# Designing a minibinder against a bacterial VapC toxin

The target was a bacterial VapC family toxin, the toxic partner in a type II toxin-antitoxin system.

Target sequence: MDIVIDTSAVLAVLLNEASRNSILSNSKGMDLIAPISIDAEIGNAISSMFKRNRLVFDEALKVLSQYHLIPIRKTSLDLKESISLSKELNIYAYDAYMLYCCIKYNSPLLSLDTTLLNHAKNKGIKTIEV

Starting binder, 93 residues: MSRPMRELDRLLRRLLRKYRASASPEQVRAYRRASRRFIRALEAYVENPNEETDLAFYKAQKRFVEAMPPLVTDEEDKLEFGARLEDVLNEAR

Structure prediction before any mutation:
């Protein structure tokens, strides 16, 4: 069974946040999917942590190496369909890529982002609570 | 096989030699199978990226990661694996 995992859930695992064990438990035995844009979101999150002095560079390299150890099927972006969804829900493109990935692969969303989860529910996308 | 692919393949063989000292024959066979399948699936994806090769690469990567838990606990090995995999994927993208 496939599940779409977003950047917030991946980071919670990588940074050993409180939700890590719940995310691992709810994803066990599942196939992880994400749009390829997740790579850019991971990079942005790491750079944001540098700016807030939450990471040193050696720690960031460890986070990146751990990210490469998580098997995630990275799917191509469907711009027309995603832009249509962005317009419909009044959301930015990166969120639309995530939600459209759920629709295209008929897969639930695993996320810690409550705003994204609410948009998913409004579109009839199943969500995995952690 | 491209230079980044050869470097990754060389790394996986080096890690097998390091692992063999403490692994059972069954673990060694499992690692060899998983690493060979991973290299082949990754090469196929890089040479012809499409939905089928993407899925095959994902499945092979998942099986490989599952076959080598002790291997990936060493931080230097993890960093090197990530770097070599990134080099291969950047050449394709």
């Amino acid at each position: 069974m496939d599940i779409v995992i977003d950047t917030s859930a991946v980071l919670a695992v990588l940074l050993n946040e409180a939700s890590r064990n719940s995310i691992l438990s709810n994803s066990k035995g599942m196939d992880l999917i994400a749009p390829i844009s997740i790579d850019a979101e991971i990079g942005n999150a790491i750079s944001s942590m540098f700016k807030r002095n939450r990471l040193v560079f050696d720690e960031a390299l460890k986070v990146l190496s751990q990210y490469h150890l998580i098997p995630i099927r990275k799917t191509s972006l469907d711009l027309k369909e995603s832009i249509s969804l962005s317009k419909e829900l009044n959301i930015y493109a990166y969120d639309a890529y995530m939600l459209y990935c759920c629709i295209k692969y008929n897969s639930p969303l695993l996320s810690l982002d409550t705003t994204l989860l609410n948009h998913a529910k409004n579109k009839g996308i199943k969500t995995i609570e952690v | 096989m491209s230079r980044p692919m050869r470097e990754l393949d060389r790394l996986l063989r080096r890690l097998l030699r390091k692992y063999r000292a403490s692994a059972s024959p069954e673990q060694v066979r499992a690692y060899r199978r998983a690493s060979r399948r991973f290299i082949r699936a990754l090469e196929a994806y890089v040479e012809n990226p499409n939905e089928e090769t993407d899925l095959a690469f994902y499945k092979a990567q998942k099986r490989f990661v599952e076959a080598m838990p002790p291997l990936v606990t060493d931080e230097e090995d993890k960093l090197e694996f990530g770097a070599r995999l990134e080099d291969v994927l950047n050449e394709a993208r």

The site took in a target helix carrying Ser65, His68 and Leu69, the following loop around Pro71, and strand residues including Asp31 and Arg73. Binder helix 3 lay across the loop and strands, while binder helix 4 met the target helix.

Every structure and binding outcome here was computed, with nothing measured in the lab. Each variant was built on, and compared with, the best design up to that point, called the baseline.

## Helix 3 and the loop beyond it

Tyr58Lys, in binder helix 3, ranked far worse. The tyrosine had rested against the target's Asp31, Pro71, Ile72 and Arg73, hydrogen bonding to Asp31 and the Leu32 backbone. With lysine, the binder could not be placed reliably. A positive charge might seem to suit Asp31, but a thin, flexible chain was probably a poor substitute for the ring.

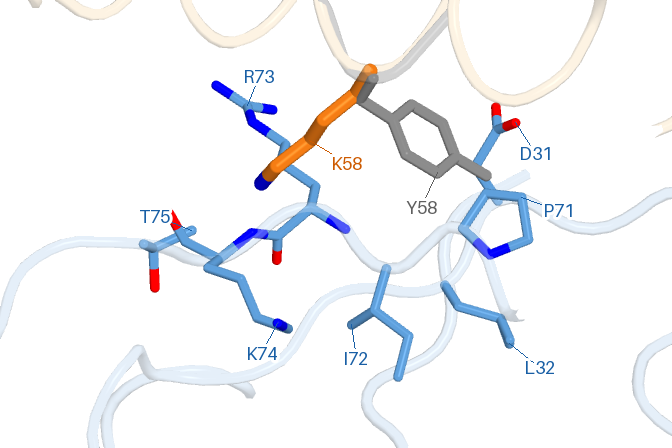
Tyr58Lys laid onto the baseline pose near target Asp31, Pro71 and Arg73, with the old side chain gray, the new one orange and target residues blue. In every panel, a dashed line is a polar contact in that particular model; the description keeps to bonds found in a majority of the models.

With Gln61Met, the modelled interaction got much weaker. Binder Gln61 had touched the target's Pro71 and hydrogen bonded to the backbone of His68, whereas the variant had no dependable docking. Methionine has similar reach but no hydrogen bond donor, which suggested that the polar tip mattered.

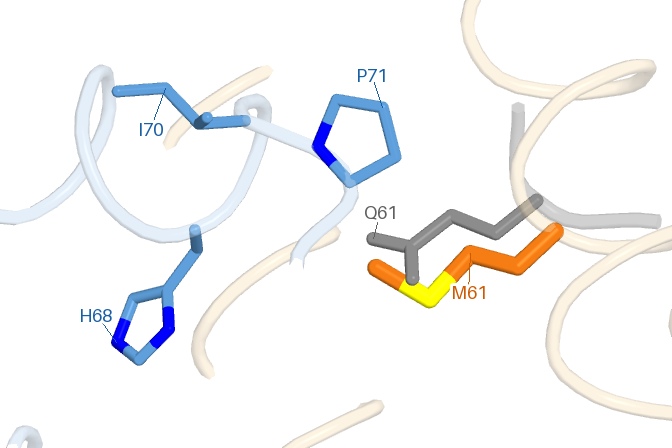
Gln61Met beside target His68, Ile70 and Pro71.

Gln61Glu also ranked far worse and left the binding geometry uncertain. Glutamate keeps nearly the shape of glutamine but swaps the amide for a charged group that only accepts hydrogen bonds. If Gln61 was donating to the carbonyl of target His68, this mutation would have left two acceptors facing each other.

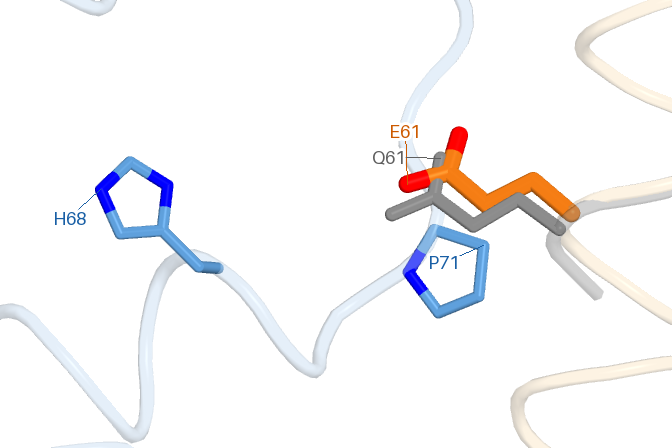
Gln61Glu on the baseline pose, with target His68 and Pro71.

Predicted affinity decreased sharply with Lys62Leu. This binder lysine had formed a salt bridge with the target's Asp31, hydrogen bonded to the Met30 backbone and leaned against Pro71. No trustworthy complex emerged with leucine, which might have suited the proline but could replace neither polar interaction.

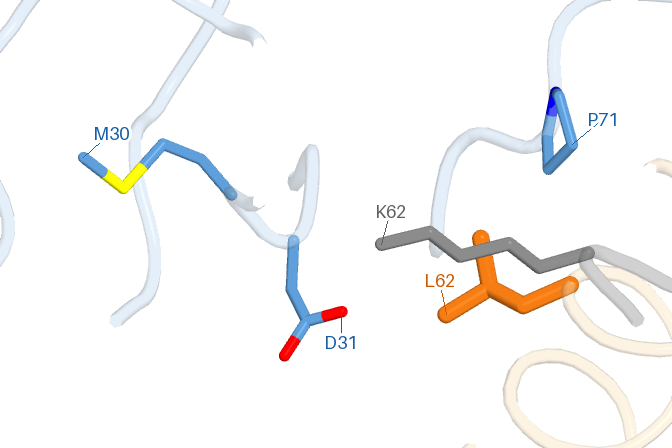
Lys62Leu overlaid on the baseline pose near target Met30, Asp31 and Pro71.

Val72Glu, in the binder loop after helix 3, ranked about the same and was not kept. Neither side chain made lasting contact with the target. Elsewhere, binder Leu85 gained a contact and Glu86 a hydrogen bond with target His68, while binder Asp54 lost its salt bridge to Arg73, with no net benefit.

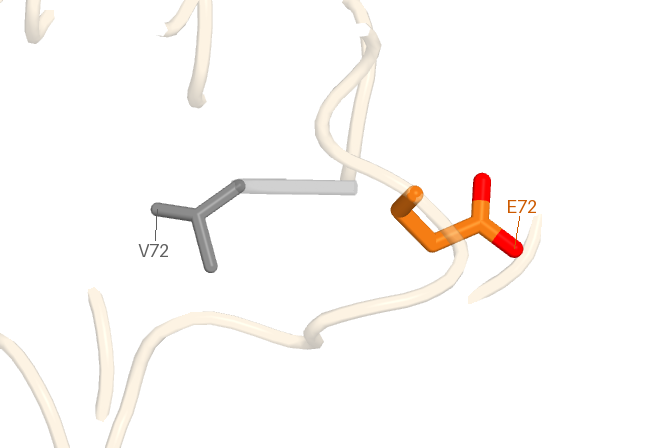
Val72Glu with the old binder laid onto the new pose and no target residue close enough to draw.

Tyr58Ser made the modelled interaction much weaker, and no convincing bound arrangement was found. Serine retains a hydroxyl, but holds it too near the binder backbone to stand in for tyrosine's. It also offers little surface to cover the target's Pro71 and Ile72.

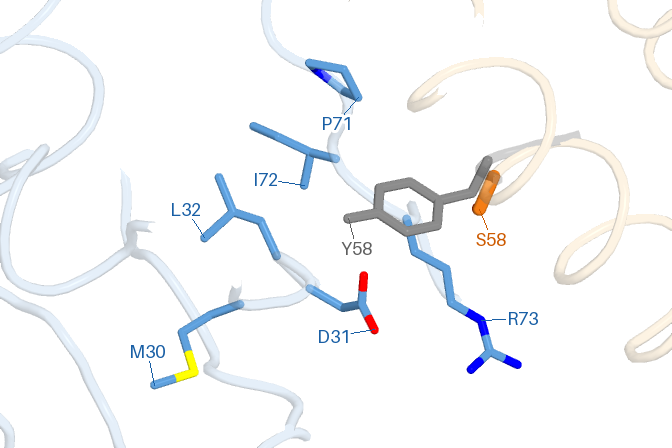
Tyr58Ser on the baseline pose, facing target Asp31, Leu32, Pro71 and Ile72.

Tyr58Asn ranked far worse as well, again without a reliable placement. An amide could in principle hydrogen bond to the target's Asp31 or Leu32 backbone, but this short, polar side chain probably left most of the ring's space unfilled.

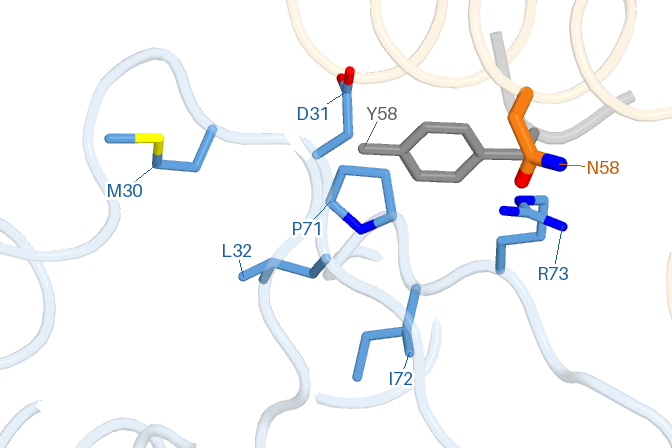
Tyr58Asn among target Asp31, Leu32, Pro71 and Arg73.

For Tyr58Asp, predicted affinity decreased steeply and the docking became uncertain. Any attraction to the target's Arg73 evidently did not make up for the missing ring, and the new carboxylate may also have been repelled by target Asp31.

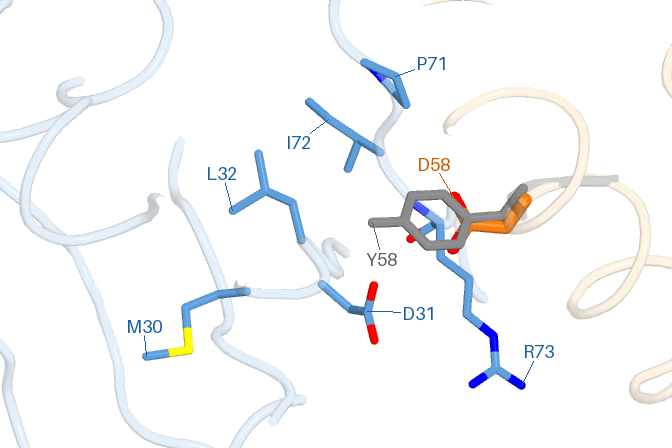
Tyr58Asp superimposed on the baseline pose near target Asp31 and Arg73.

Tyr58Arg ranked far below the baseline, with no well-defined complex. Arginine is large and has a flat end, but it would bring a positive charge close to the target's Arg73. Size and hydrogen bond donors alone were apparently insufficient.

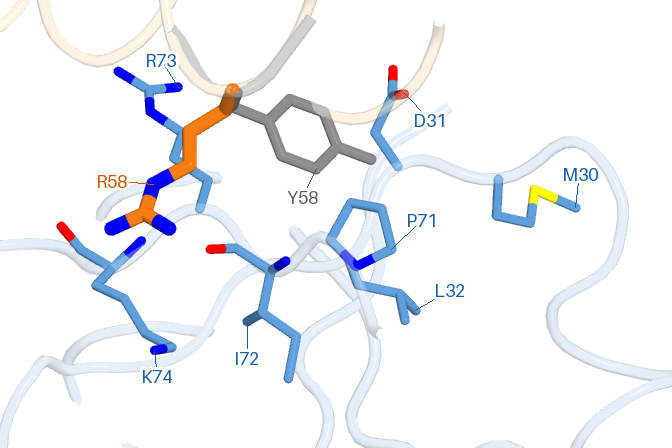
Tyr58Arg placed on the baseline pose beside target Asp31, Pro71, Arg73 and Lys74.

Tyr58Phe ranked better and became the baseline. Phenylalanine gave up the hydrogen bonds but still lay against the target's Asp31, Pro71, Ile72 and Arg73, pointing to the ring as the useful part of tyrosine. Contacts along binder helix 4 also shifted. Leu79 gained a backbone hydrogen bond to target Ser65 and a contact with Gln66 while leaving Leu61. Binder Leu85 met target His68, and binder Lys78 left Leu69. The gain could have come from this adjustment, from no longer having to strip water off a hydroxyl, or both.

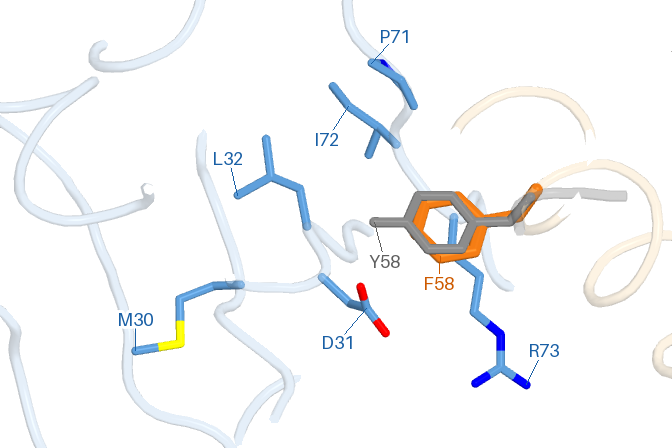
Tyr58Phe with target Asp31, Leu32, Pro71, Ile72 and Arg73.

## Helix 4 against the target helix

With Glu86Lys, the modelled interaction got far weaker. In the baseline, binder Glu86 touched the target's Leu64 and His68 and hydrogen bonded to the histidine. Lysine still touched both but lost that bond. A carboxylate is a good partner for a histidine NH, so the lost bond and the reversed charge were both plausible causes.

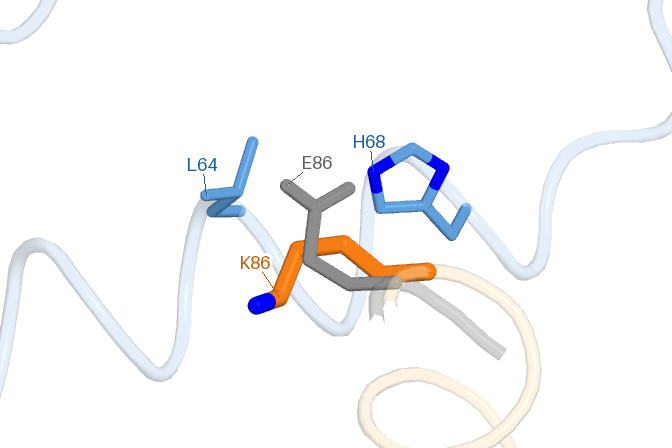
Glu86Lys next to target Leu64 and His68.

Leu79His ranked worse. Binder Leu79 had nestled against the target's Lys62, Ser65 and Gln66, with its backbone hydrogen bonded to Ser65. Histidine kept the Lys62 contact and made a hydrogen bond to Ser65, but lost the rest of the packing. Even these polar target residues have carbon-rich stretches, which leucine seemed to cover better.

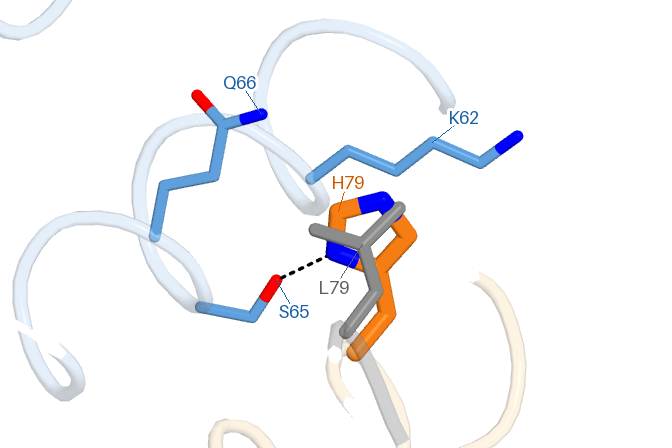
Leu79His against target Lys62, Ser65 and Gln66.

## Helix 3 from target His68 to Lys74

Phe58Met brought a large decrease in predicted affinity. Where the binder's ring had spanned target Asp31, Pro71, Ile72 and Arg73, methionine yielded no credible docking. It is hydrophobic and fairly large, so the result suggested that flatness and rigidity counted too.

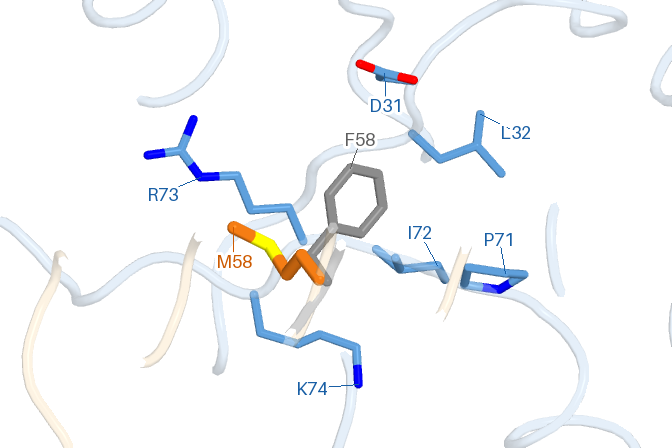
Phe58Met laid onto the baseline pose near target Asp31, Pro71, Ile72 and Arg73.

The modelled interaction got stronger with Gln61His, which joined Phe58 in the baseline. Like glutamine, the binder's histidine hydrogen bonded to the backbone of target His68 and touched Pro71, so the contacts alone did not explain the gain. Histidine can donate a hydrogen bond, unlike the methionine and glutamate tried earlier, and its ring may have held that donor more firmly while fitting against the proline.

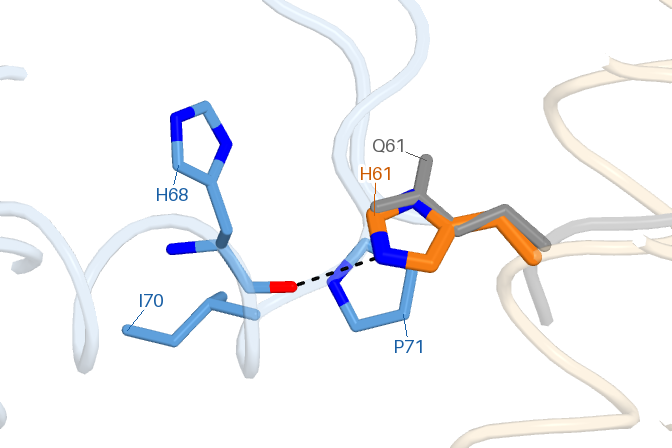
Gln61His alongside target His68, Ile70 and Pro71.

Asp54Asn increased predicted affinity and was carried forward too. The binder's aspartate had formed a salt bridge with target Arg73, whereas asparagine hydrogen bonded to the backbone of Lys74. An exposed salt bridge competes with water and is often worth little, and a neutral amide meeting the backbone may have been the better match here.

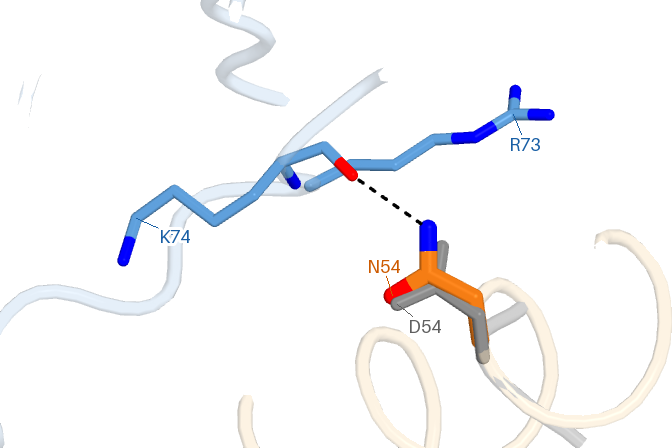
Asp54Asn near target Arg73 and Lys74.

Phe58Ile ranked far worse than this updated baseline. Isoleucine still touched the target's Ile72 and Arg73 but no longer reached Asp31 or Pro71. The short, branched side chain covered only part of the patch, consistent with a need for an aromatic ring.

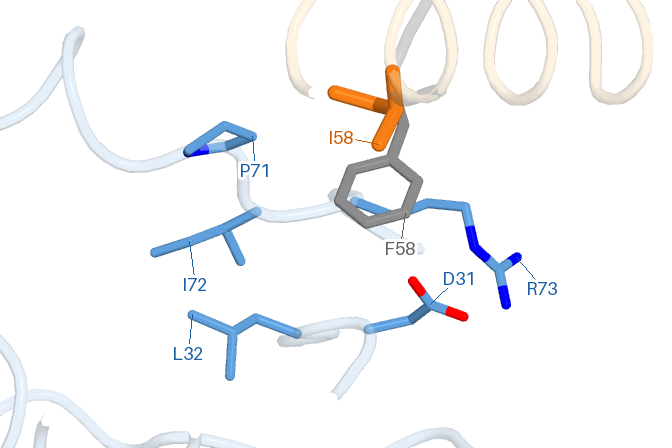
Phe58Ile facing target Asp31, Pro71, Ile72 and Arg73.

The modelled interaction got weaker with Lys62Tyr in the binder. Tyrosine stayed against target Pro71 but lost the salt bridge to Asp31 and the hydrogen bond to the Met30 backbone. A new salt bridge between binder Glu76 and the target's own Lys62 did not make up the difference. As with leucine, the likely problem was losing the charged tip.

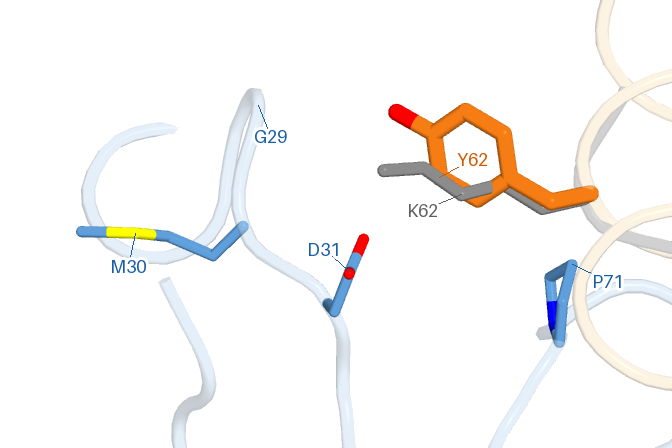
Binder mutation Lys62Tyr beside target Gly29, Met30, Asp31 and Pro71.

## Binder positions 55 and 76

Lys-free and hydrophobic on both sides of the swap, Leu55Ile left predicted affinity essentially unchanged and was not adopted. Both isomers rested against the target's Arg73, suggesting that this helix 3 position tolerated a change in branching. A salt bridge appeared between binder Arg93 and target Asp39 without a clear benefit.

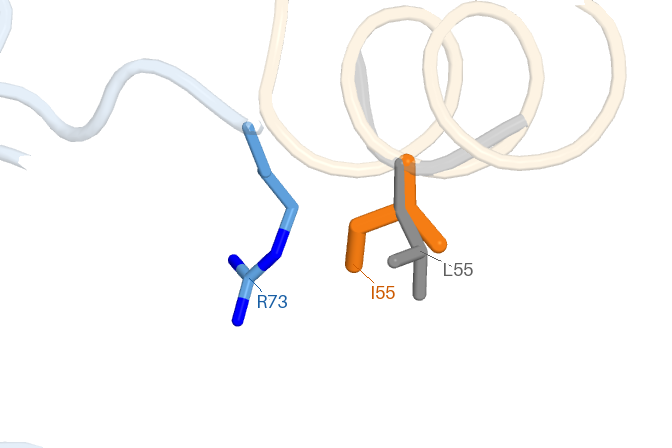
Leu55Ile against target Arg73.

Glu76Asp, in binder helix 4, ranked level with the baseline and was not kept. Glutamate had only grazed the target's Lys62, and the shorter aspartate made no persistent contact, so there was apparently little to lose.

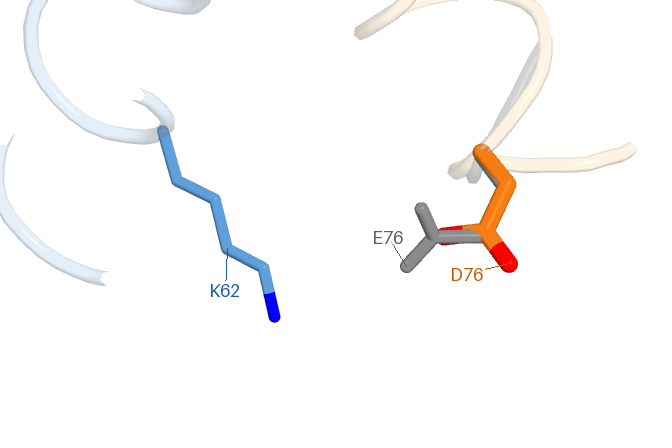
Glu76Asp near target Lys62.

## The interface as a whole

The best design carried Asp54Asn/Tyr58Phe/Gln61His. It ranked far better than the starting binder, and its interface was predicted with confidence.

Final binder sequence: MSRPMRELDRLLRRLLRKYRASASPEQVRAYRRASRRFIRALEAYVENPNEETNLAFFKAHKRFVEAMPPLVTDEEDKLEFGARLEDVLNEAR

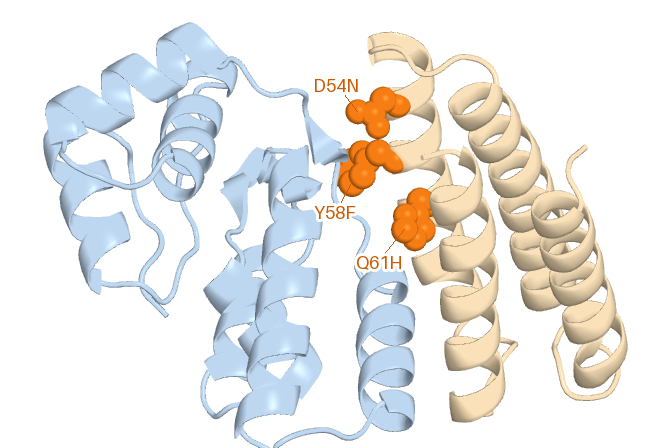
The final complex, with the target pale blue, the binder pale orange and the side chains that differ from the start shown as orange spheres.

Against this target, the predictions favored an aromatic ring at binder position 58, spread across target Asp31, Pro71, Ile72 and Arg73. Phenylalanine ranked above tyrosine, and every nonaromatic replacement tried was heavily penalized, whether charged, polar or hydrophobic.

Around that ring, they favored side chains able to reach the target's backbone: histidine at binder position 61 for His68, asparagine at 54 for Lys74, and lysine at 62 for Met30, where it also paired with Asp31. Methionine or glutamate at 61 and leucine or tyrosine at 62 were choices to avoid. Binder Glu51 and Leu55 flanked target Arg73, with isoleucine equally acceptable at 55.

On binder helix 4, the predictions preferred leucine over histidine at 79, against target Lys62 and Gln66, and strongly preferred glutamate over lysine at 86, beside His68. The remaining contacts were never tested by mutation: binder Val65 and Phe81 met target Leu69, Leu85 met His68, and the Ala83 backbone bonded to Ser65. The mutations at binder positions 72 and 76 made little difference, so the modelled interaction was best served by an aromatic ring at 58, well-placed polar groups around it, and keeping Leu79 and Glu86.